# Mutating a nanobody against an anti-sigma factor antagonist

Target, an anti-sigma factor antagonist from Planctomycetota: MTTDSLYVTREVGDVTVVSFQQSQILDAMTIERMGTTLKALIEGKANGRFVFDFSHVTYMSSSALGMLIGLQRRILQEQAQLKLCGVRDDIMEVFRITKLDTVFDIYKDIRATTEAFRKNL

Starting nanobody: QVQLVESGGGLVQAGGSLRLSCAASGYTFTDYNYGWYRQAPGKERELVAGIITGIDDTYYADSVKGRFTISRDNAKNTVYLQMNSLKPEDTAVYYCAARPLKATIFRYWGQGTQVTVSS

A model of the two together, with the target as the first chain:
Amino acid sequence: MTTDSLYVTREVGDVTVVSFQQSQILDAMTIERMGTTLKALIEGKANGRFVFDFSHVTYMSSSALGMLIGLQRRILQEQAQLKLCGVRDDIMEVFRITKLDTVFDIYKDIRATTEAFRKNL
Amino acid sequence: QVQLVESGGGLVQAGGSLRLSCAASGYTFTDYNYGWYRQAPGKERELVAGIITGIDDTYYADSVKGRFTISRDNAKNTVYLQMNSLKPEDTAVYYCAARPLKATIFRYWGQGTQVTVSS
């Protein structure tokens, strides 16, 4: 499975936008590969600005949520910044129940995240 | 206004231990994430450890992992840094810092406490 089947990246100014391509993030090997490659991406851009776009994602397993927490730890270790967007209401409810809504900075869409970065929010 | 006051620094021999405290005031303690940073002379301020309050999780710089432990006491509005197996390279001014939940950048800083590790 290639990285492009998992997510695509693009640069918008100084922001790296990661758009997840899998509608369901649940397979253990897929989650491990996503986590490993995204961690390397974060490590490659100390103090980087990242957006994770979930607009195509309809389901995330508990292992996928654990992956996101691990990536947030790496973000904090690299003194980088991470904003999420496009999280569907049913996934947002899981975030709320698990308190991940207090961990992640979540916006409606990519435009809202880049505007927040521009305002140094 | 958020105020952070560090204490517990001092002179210690290599291999020794120190416990730093950070008293927080002027706000609701659980509305913030906390961390410790350090700055040696002539070097940039670097991350040491932090807490993700909402999920009660912690993270560390690679250089201190396994030796340092960050913790908190919500009843005392206090954050701690337990430093074990200290090395001369750990010599620095240590700063307590706070960031609002969800933010990844620390906005509030203490005045710092000196830690000196002699060989």

The site spans the target's helical stretch from I69 to Q77, the loop and strand just after it, and the segment from T98 to D105. The binder meets it mainly through CDR2 and CDR3. Numbering is sequential along each chain, not an antibody scheme, and mutations always belong to the binder. Nothing here is measured: all structures and binding effects are model predictions.

## G54S and L101W

Problem: G54 in CDR2 grazes target K99 and T102, and L101 in CDR3 grazes target T102. Do G54S and L101W make a better or worse predicted binder?

Solution: A worse one, so the starting design remains the running best. S54 hydrogen-bonds to target T102 and W101 packs against it, but binder I52 loses target L76. That loss may outweigh the gains.

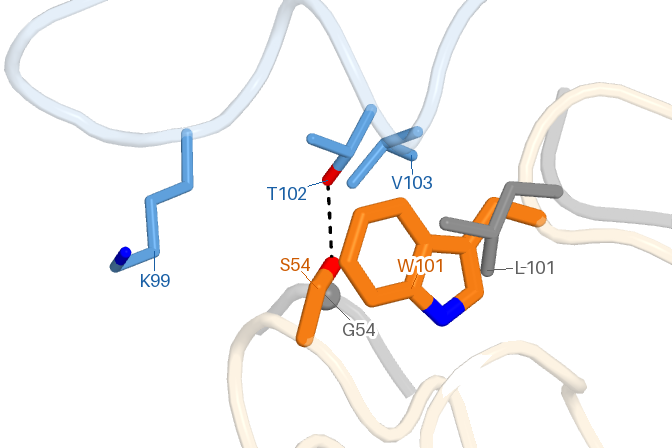
G54S and L101W near target K99, T102 and V103, with old side chains gray, new ones orange and target residues blue. Only one of the repeated predictions is pictured each time, with dashes for its possible hydrogen bonds; the discussion ignores those that don't recur across predictions.

## R99T and K102G

Problem: In CDR3, R99 rests on target L76, while K102 lies against target T102, F104 and D105 and shares a backbone hydrogen bond with T102. Could R99T and K102G cost the binder some predicted grip?

Solution: Yes, it loosens sharply, and both are dropped. T99 makes no lasting contact, and G102 keeps only the backbone bond. Losing the lysine's packing is a plausible cause, though not isolated.

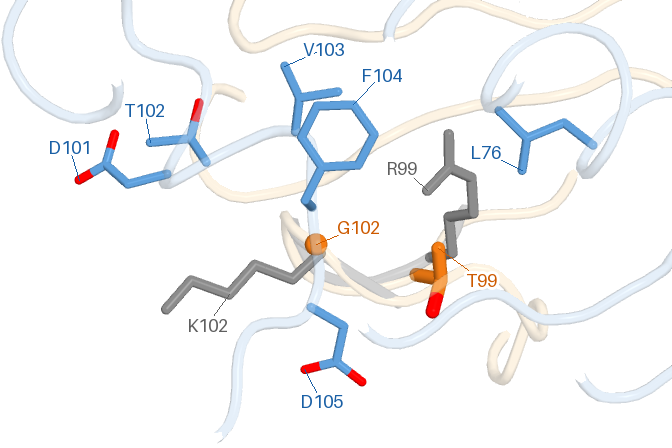
R99T and K102G with target L76 and D101 through D105.

## G54R, R99W and K102R

Problem: G54 skims target K99 and T102, R99 touches target L76, and K102 covers target T102, F104 and D105. Characterise the predicted binding outcome of G54R, R99W and K102R.

Solution: Predicted binding improves, giving a new running best. R54 packs against target T102, W99 keeps target L76, and binder I55 gains target L100. R102 retains the lysine's contacts, adds target V103 and hydrogen-bonds to the target's D101 backbone. Arginine's broad, donor-rich tip may suit this stretch, but the mutations share the credit.

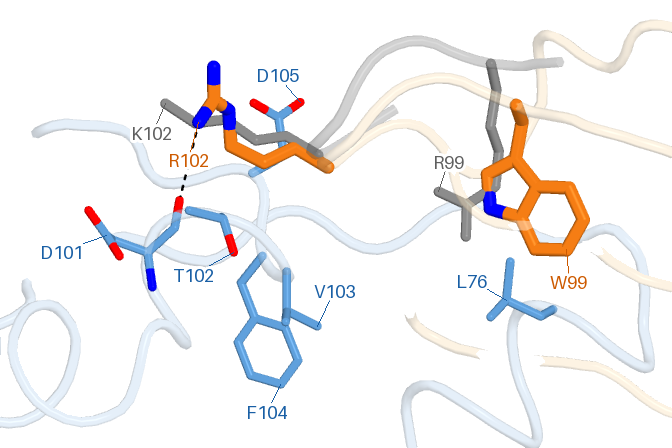
K102R and R99W with target L76 and D101 through D105.

## I55L and T104S

Problem: I55 in CDR2 nestles among target I69, K99, L100 and V103. T104 in CDR3 touches target I75 and L76 and hydrogen-bonds to the A80 backbone. Would you expect I55L and T104S to loosen the hold?

Solution: Yes, the predicted hold loosens greatly, and neither is kept. L55 loses target K99, and S104 only brushes target A80, Q81 and L82. Threonine's methyl group probably helps seat its hydroxyl.

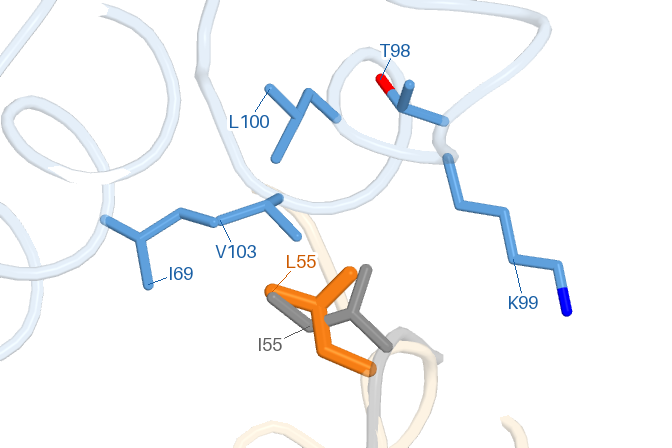
I55L among target I69, K99, L100 and V103.

## I55F and F106P

Problem: I55 fills the largely hydrophobic patch around target I69 and V103, while F106 in CDR3 has no stable contact. Classify the effect of I55F and F106P on predicted affinity: enhancing, neutral or detrimental?

Solution: Strongly detrimental, so the running best stands. F55 misses target I69, P106 remains out of contact, and binder R102 loses its backbone bond to target T102. The ring may fit poorly, or proline may distort CDR3.

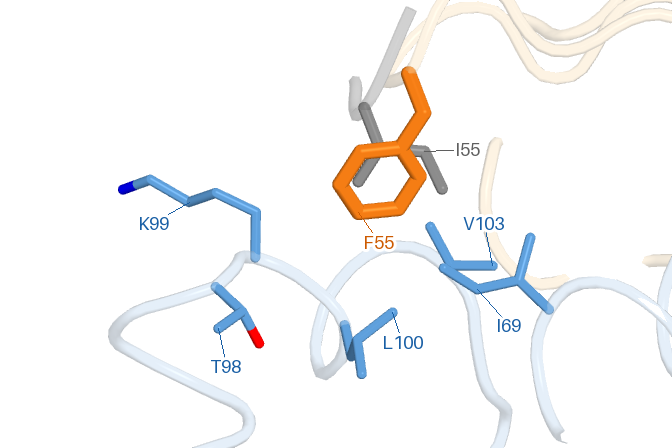
I55F among target I69, K99, L100 and V103.

## R102K and T104V

Problem: R102 spans target D101 through D105, and T104 bonds to the target's A80 backbone. Do R102K and T104V make a better or worse predicted binder?

Solution: A far worse one, which is discarded. The model cannot place it reliably. Lysine is tolerated at 102 in the starting design, so suspicion falls on valine, which has threonine's shape but no hydroxyl.

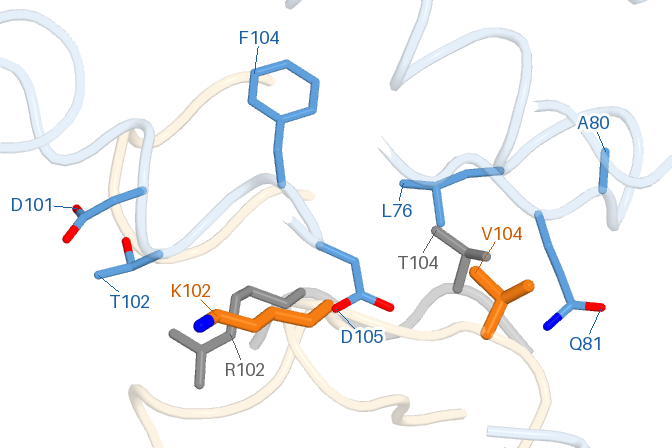
R102K and T104V near target A80, Q81, T102 and F104.

## D57F, L101M and F106L

Problem: D57 in CDR2 forms a salt bridge with target R73, L101 grazes target T102, and F106 has no steady partner. Could D57F, L101M and F106L weaken the predicted grip?

Solution: Yes, severely, and none carries forward. No dependable arrangement of the complex emerges. Phenylalanine cannot pair with arginine's charge as aspartate does, which may explain the result.

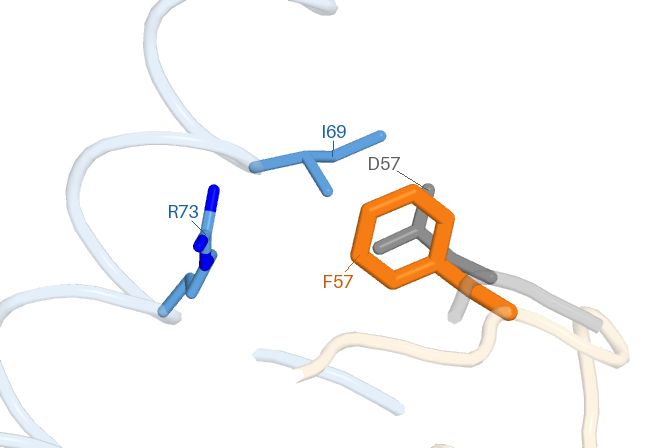
D57F beside target I69 and R73.

## Y59F and R107K

Problem: Y59 in CDR2 lies against target R73 and L76, while R107 in CDR3 makes no lasting contact. Characterise the predicted binding outcome of Y59F and R107K.

Solution: Improved predicted binding, and this variant becomes the running best. F59 keeps both partners, K107 stays out of contact, and binder I105 gains target Q79. The ring seems sufficient without its hydroxyl, though the contacts do not clearly explain the gain.

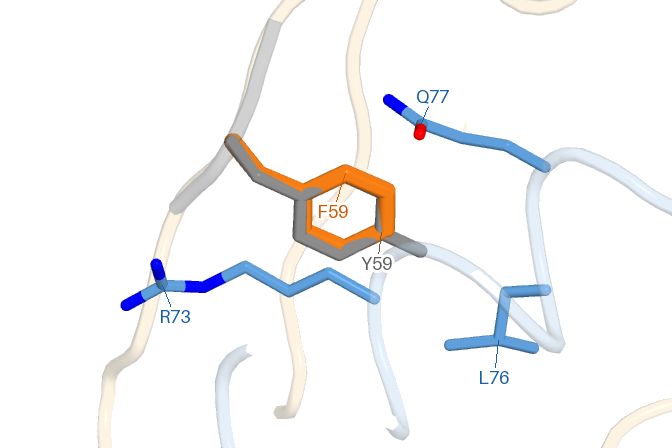
Y59F beside target R73, L76 and Q77.

## D57G and I105G

Problem: D57 pairs with target R73, and I105 in CDR3 leans on target Q79 and Q81. Would you expect D57G and I105G to loosen the hold?

Solution: Yes, the predicted hold is far weaker, and both are rejected. The binder's position becomes uncertain. Glycines remove both side chains and add flexibility, and either effect could contribute.

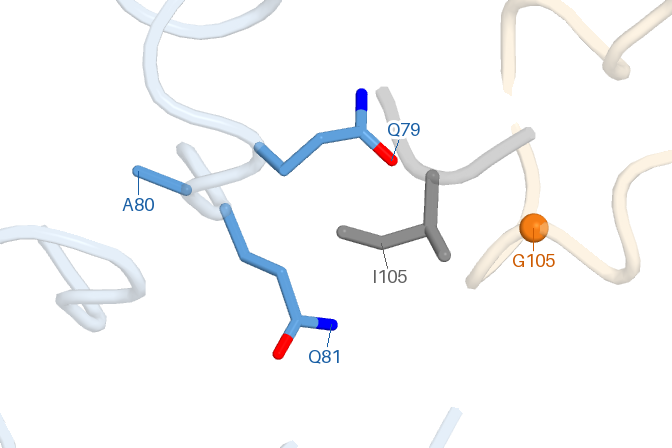
I105G, laid onto the earlier design's pose, near target Q79, A80 and Q81.

## W99A and F106M

Problem: W99 rests on target L76. In the running best, F106 now touches target Q79 and bonds to it through the backbone. Are W99A and F106M enhancing, neutral or detrimental to predicted affinity?

Solution: Enhancing, and both join the running best. A99 has no steady contact, M106 keeps the backbone bond, and framework Y37 gains a hydrogen bond to target Q79. Binder R102 loses its backbone bond to target T102. Less bulk may let the binder settle differently, and packing from position 99 appears dispensable.

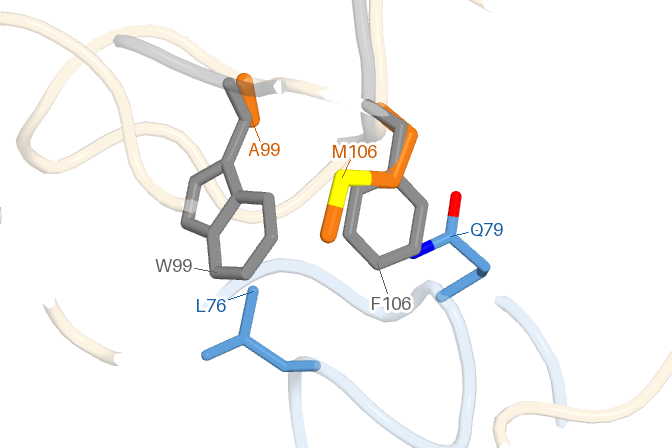
W99A and F106M near target L76 and Q79.

## D57E, R102Q and M106Q

Problem: D57 pairs with target R73, R102 lines target D101 through D105, and M106's backbone bonds to target Q79. Do D57E, R102Q and M106Q make a better or worse predicted binder?

Solution: A much worse one, leaving the running best unchanged. Its placement is too uncertain to read contacts. Glutamate keeps the charge but lengthens the reach, while glutamine lacks arginine's charge and length; either could matter.

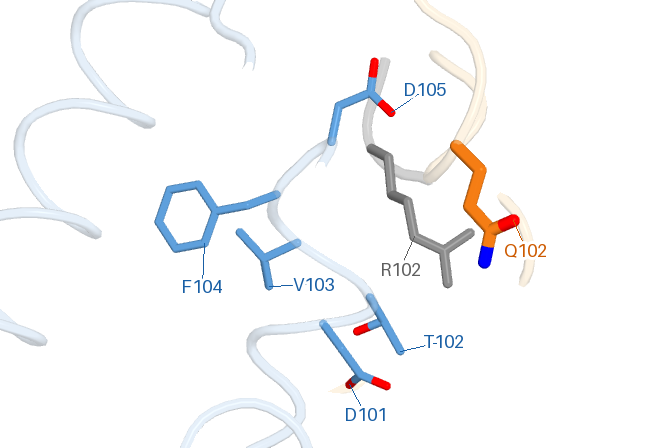
R102Q, laid onto the earlier design's pose, beside target D101 through D105.

## I55D, R102T and M106R

Problem: I55 sits against target I69, K99, L100 and V103, R102 follows target D101 through D105, and M106 bonds to target Q79. Could I55D, R102T and M106R cost predicted grip?

Solution: Yes, a great deal, and the variant is dropped. The model finds no trustworthy binding mode. A charge in a greasy patch and a short side chain at 102 are both plausible causes.

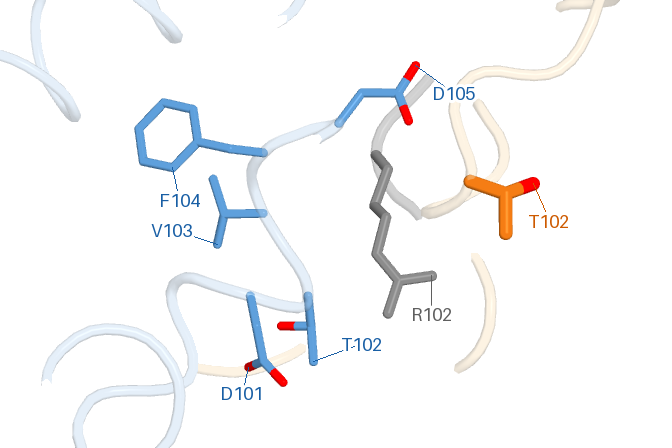
R102T, laid onto the earlier design's pose, beside target D101 through D105.

## D57G and T104I

Problem: D57 bridges to target R73. T104 touches target I75 and L76, bonds to the A80 backbone, and now also makes a backbone bond to Q79. Characterise the predicted binding outcome of D57G and T104I.

Solution: Predicted binding is badly impaired, so neither stays. The docking is unreliable. The mutations remove a carboxylate and a hydroxyl, probably costing two polar anchors at once.

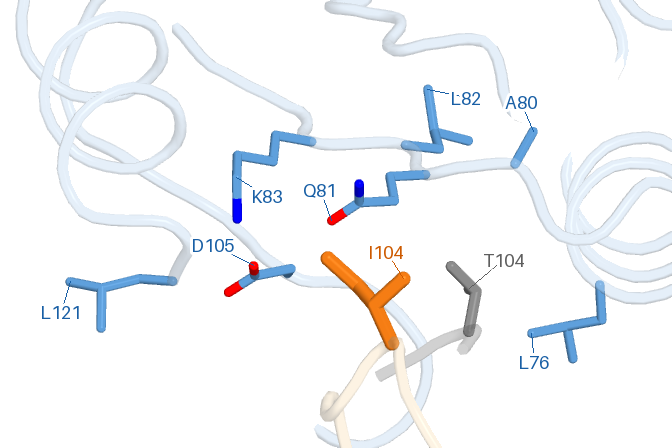
T104I near target L76, A80, Q81 and L82.

## I55V and F59L

Problem: I55 contacts target I69, K99, L100 and V103, while F59 covers target R73, L76 and now Q77. Would you expect I55V and F59L to loosen the hold?

Solution: Yes, the predicted hold loosens, and the running best stands. L59 keeps the ring's partners, but V55 loses target I69 and L100, suggesting it is too short. Binder Y37 and T104 also lose their bonds to target Q79.

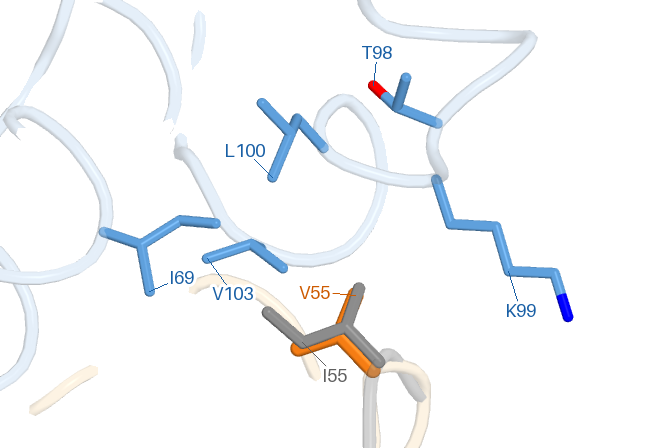
I55V among target I69, K99, L100 and V103.

## T104Y and I105H

Problem: T104 tucks against target I75 and L76, bonding to Q79 and A80, and I105 lies on target Q79 and Q81. Classify the effect of T104Y and I105H on predicted affinity.

Solution: Strongly detrimental, and both are discarded. Y104 trades threonine's contacts for target Q72, while H105 merely skims target Q79 through Q81. Tyrosine is probably too large for threonine's niche.

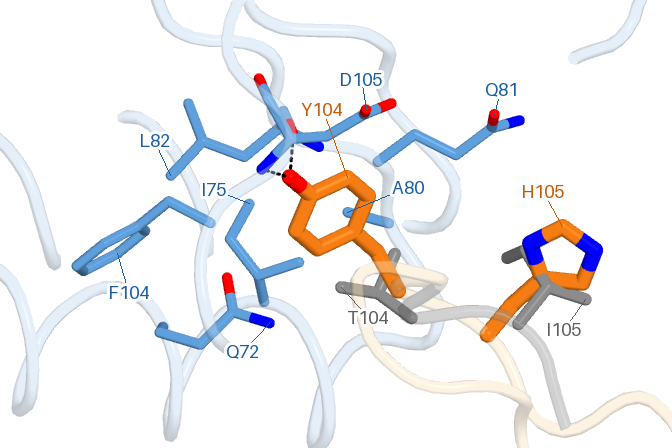
T104Y and I105H near target Q72, I75, A80 and Q81.

## R102A and A103Y

Problem: R102 runs along target D101 through D105, and A103 in CDR3 brushes target L76. Do R102A and A103Y make a better or worse predicted binder?

Solution: A worse one, so neither is adopted. A102 touches target F104 and D105 and regains the backbone bond to T102, but loses D101 and V103. Y103 reaches target L121, while binder I55 loses target K99 and L100. The new contacts apparently fail to compensate.

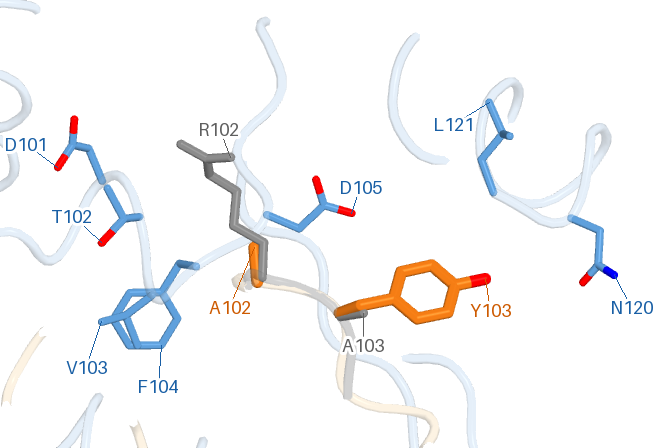
R102A and A103Y near target D101 through D105 and L121.

## The best design and what the target wants

The best design overall: QVQLVESGGGLVQAGGSLRLSCAASGYTFTDYNYGWYRQAPGKERELVAGIITRIDDTFYADSVKGRFTISRDNAKNTVYLQMNSLKPEDTAVYYCAAAPLRATIMKYWGQGTQVTVSS

It differs from the start by G54R, Y59F, R99A, K102R, F106M and R107K. Its predicted binding is far better, and its interface is modelled with confidence.

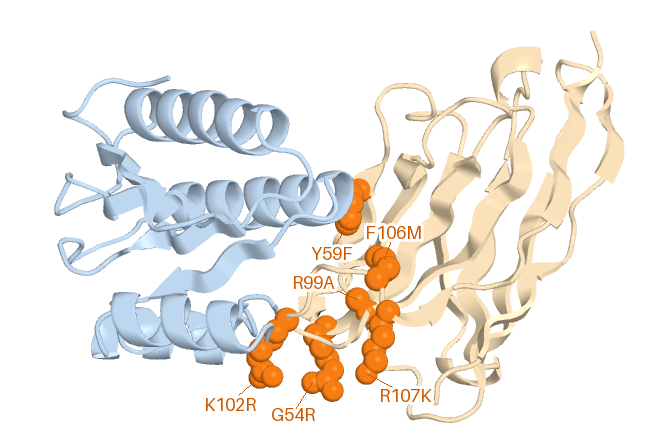
The final complex, with the target pale blue, the binder pale orange and side chains that differ from the start as orange spheres.

Because mutations come in groups, each position's preference is an inference. In CDR2, the predictions favor isoleucine at 55 for the patch around target I69, L100 and V103, and aspartate at 57 opposite target R73. They also favor a ring at 59 over target R73, L76 and Q77, with binder I52 and R54 packing nearby.

In CDR3, they favor long, positive arginine at 102 along target D101 through D105. Position 104 suits threonine, with a methyl for packing and a hydroxyl for the target's A80 backbone. Isoleucine at 105 covers target Q79 and Q81, while binder Y37 and the backbone of 106 bond to Q79. Position 99 can be small.

The predictions argue against reshaping or charging 55, replacing the aspartate at 57, shortening 102, swapping threonine at 104 even for a close relative, and putting glycine or histidine at 105.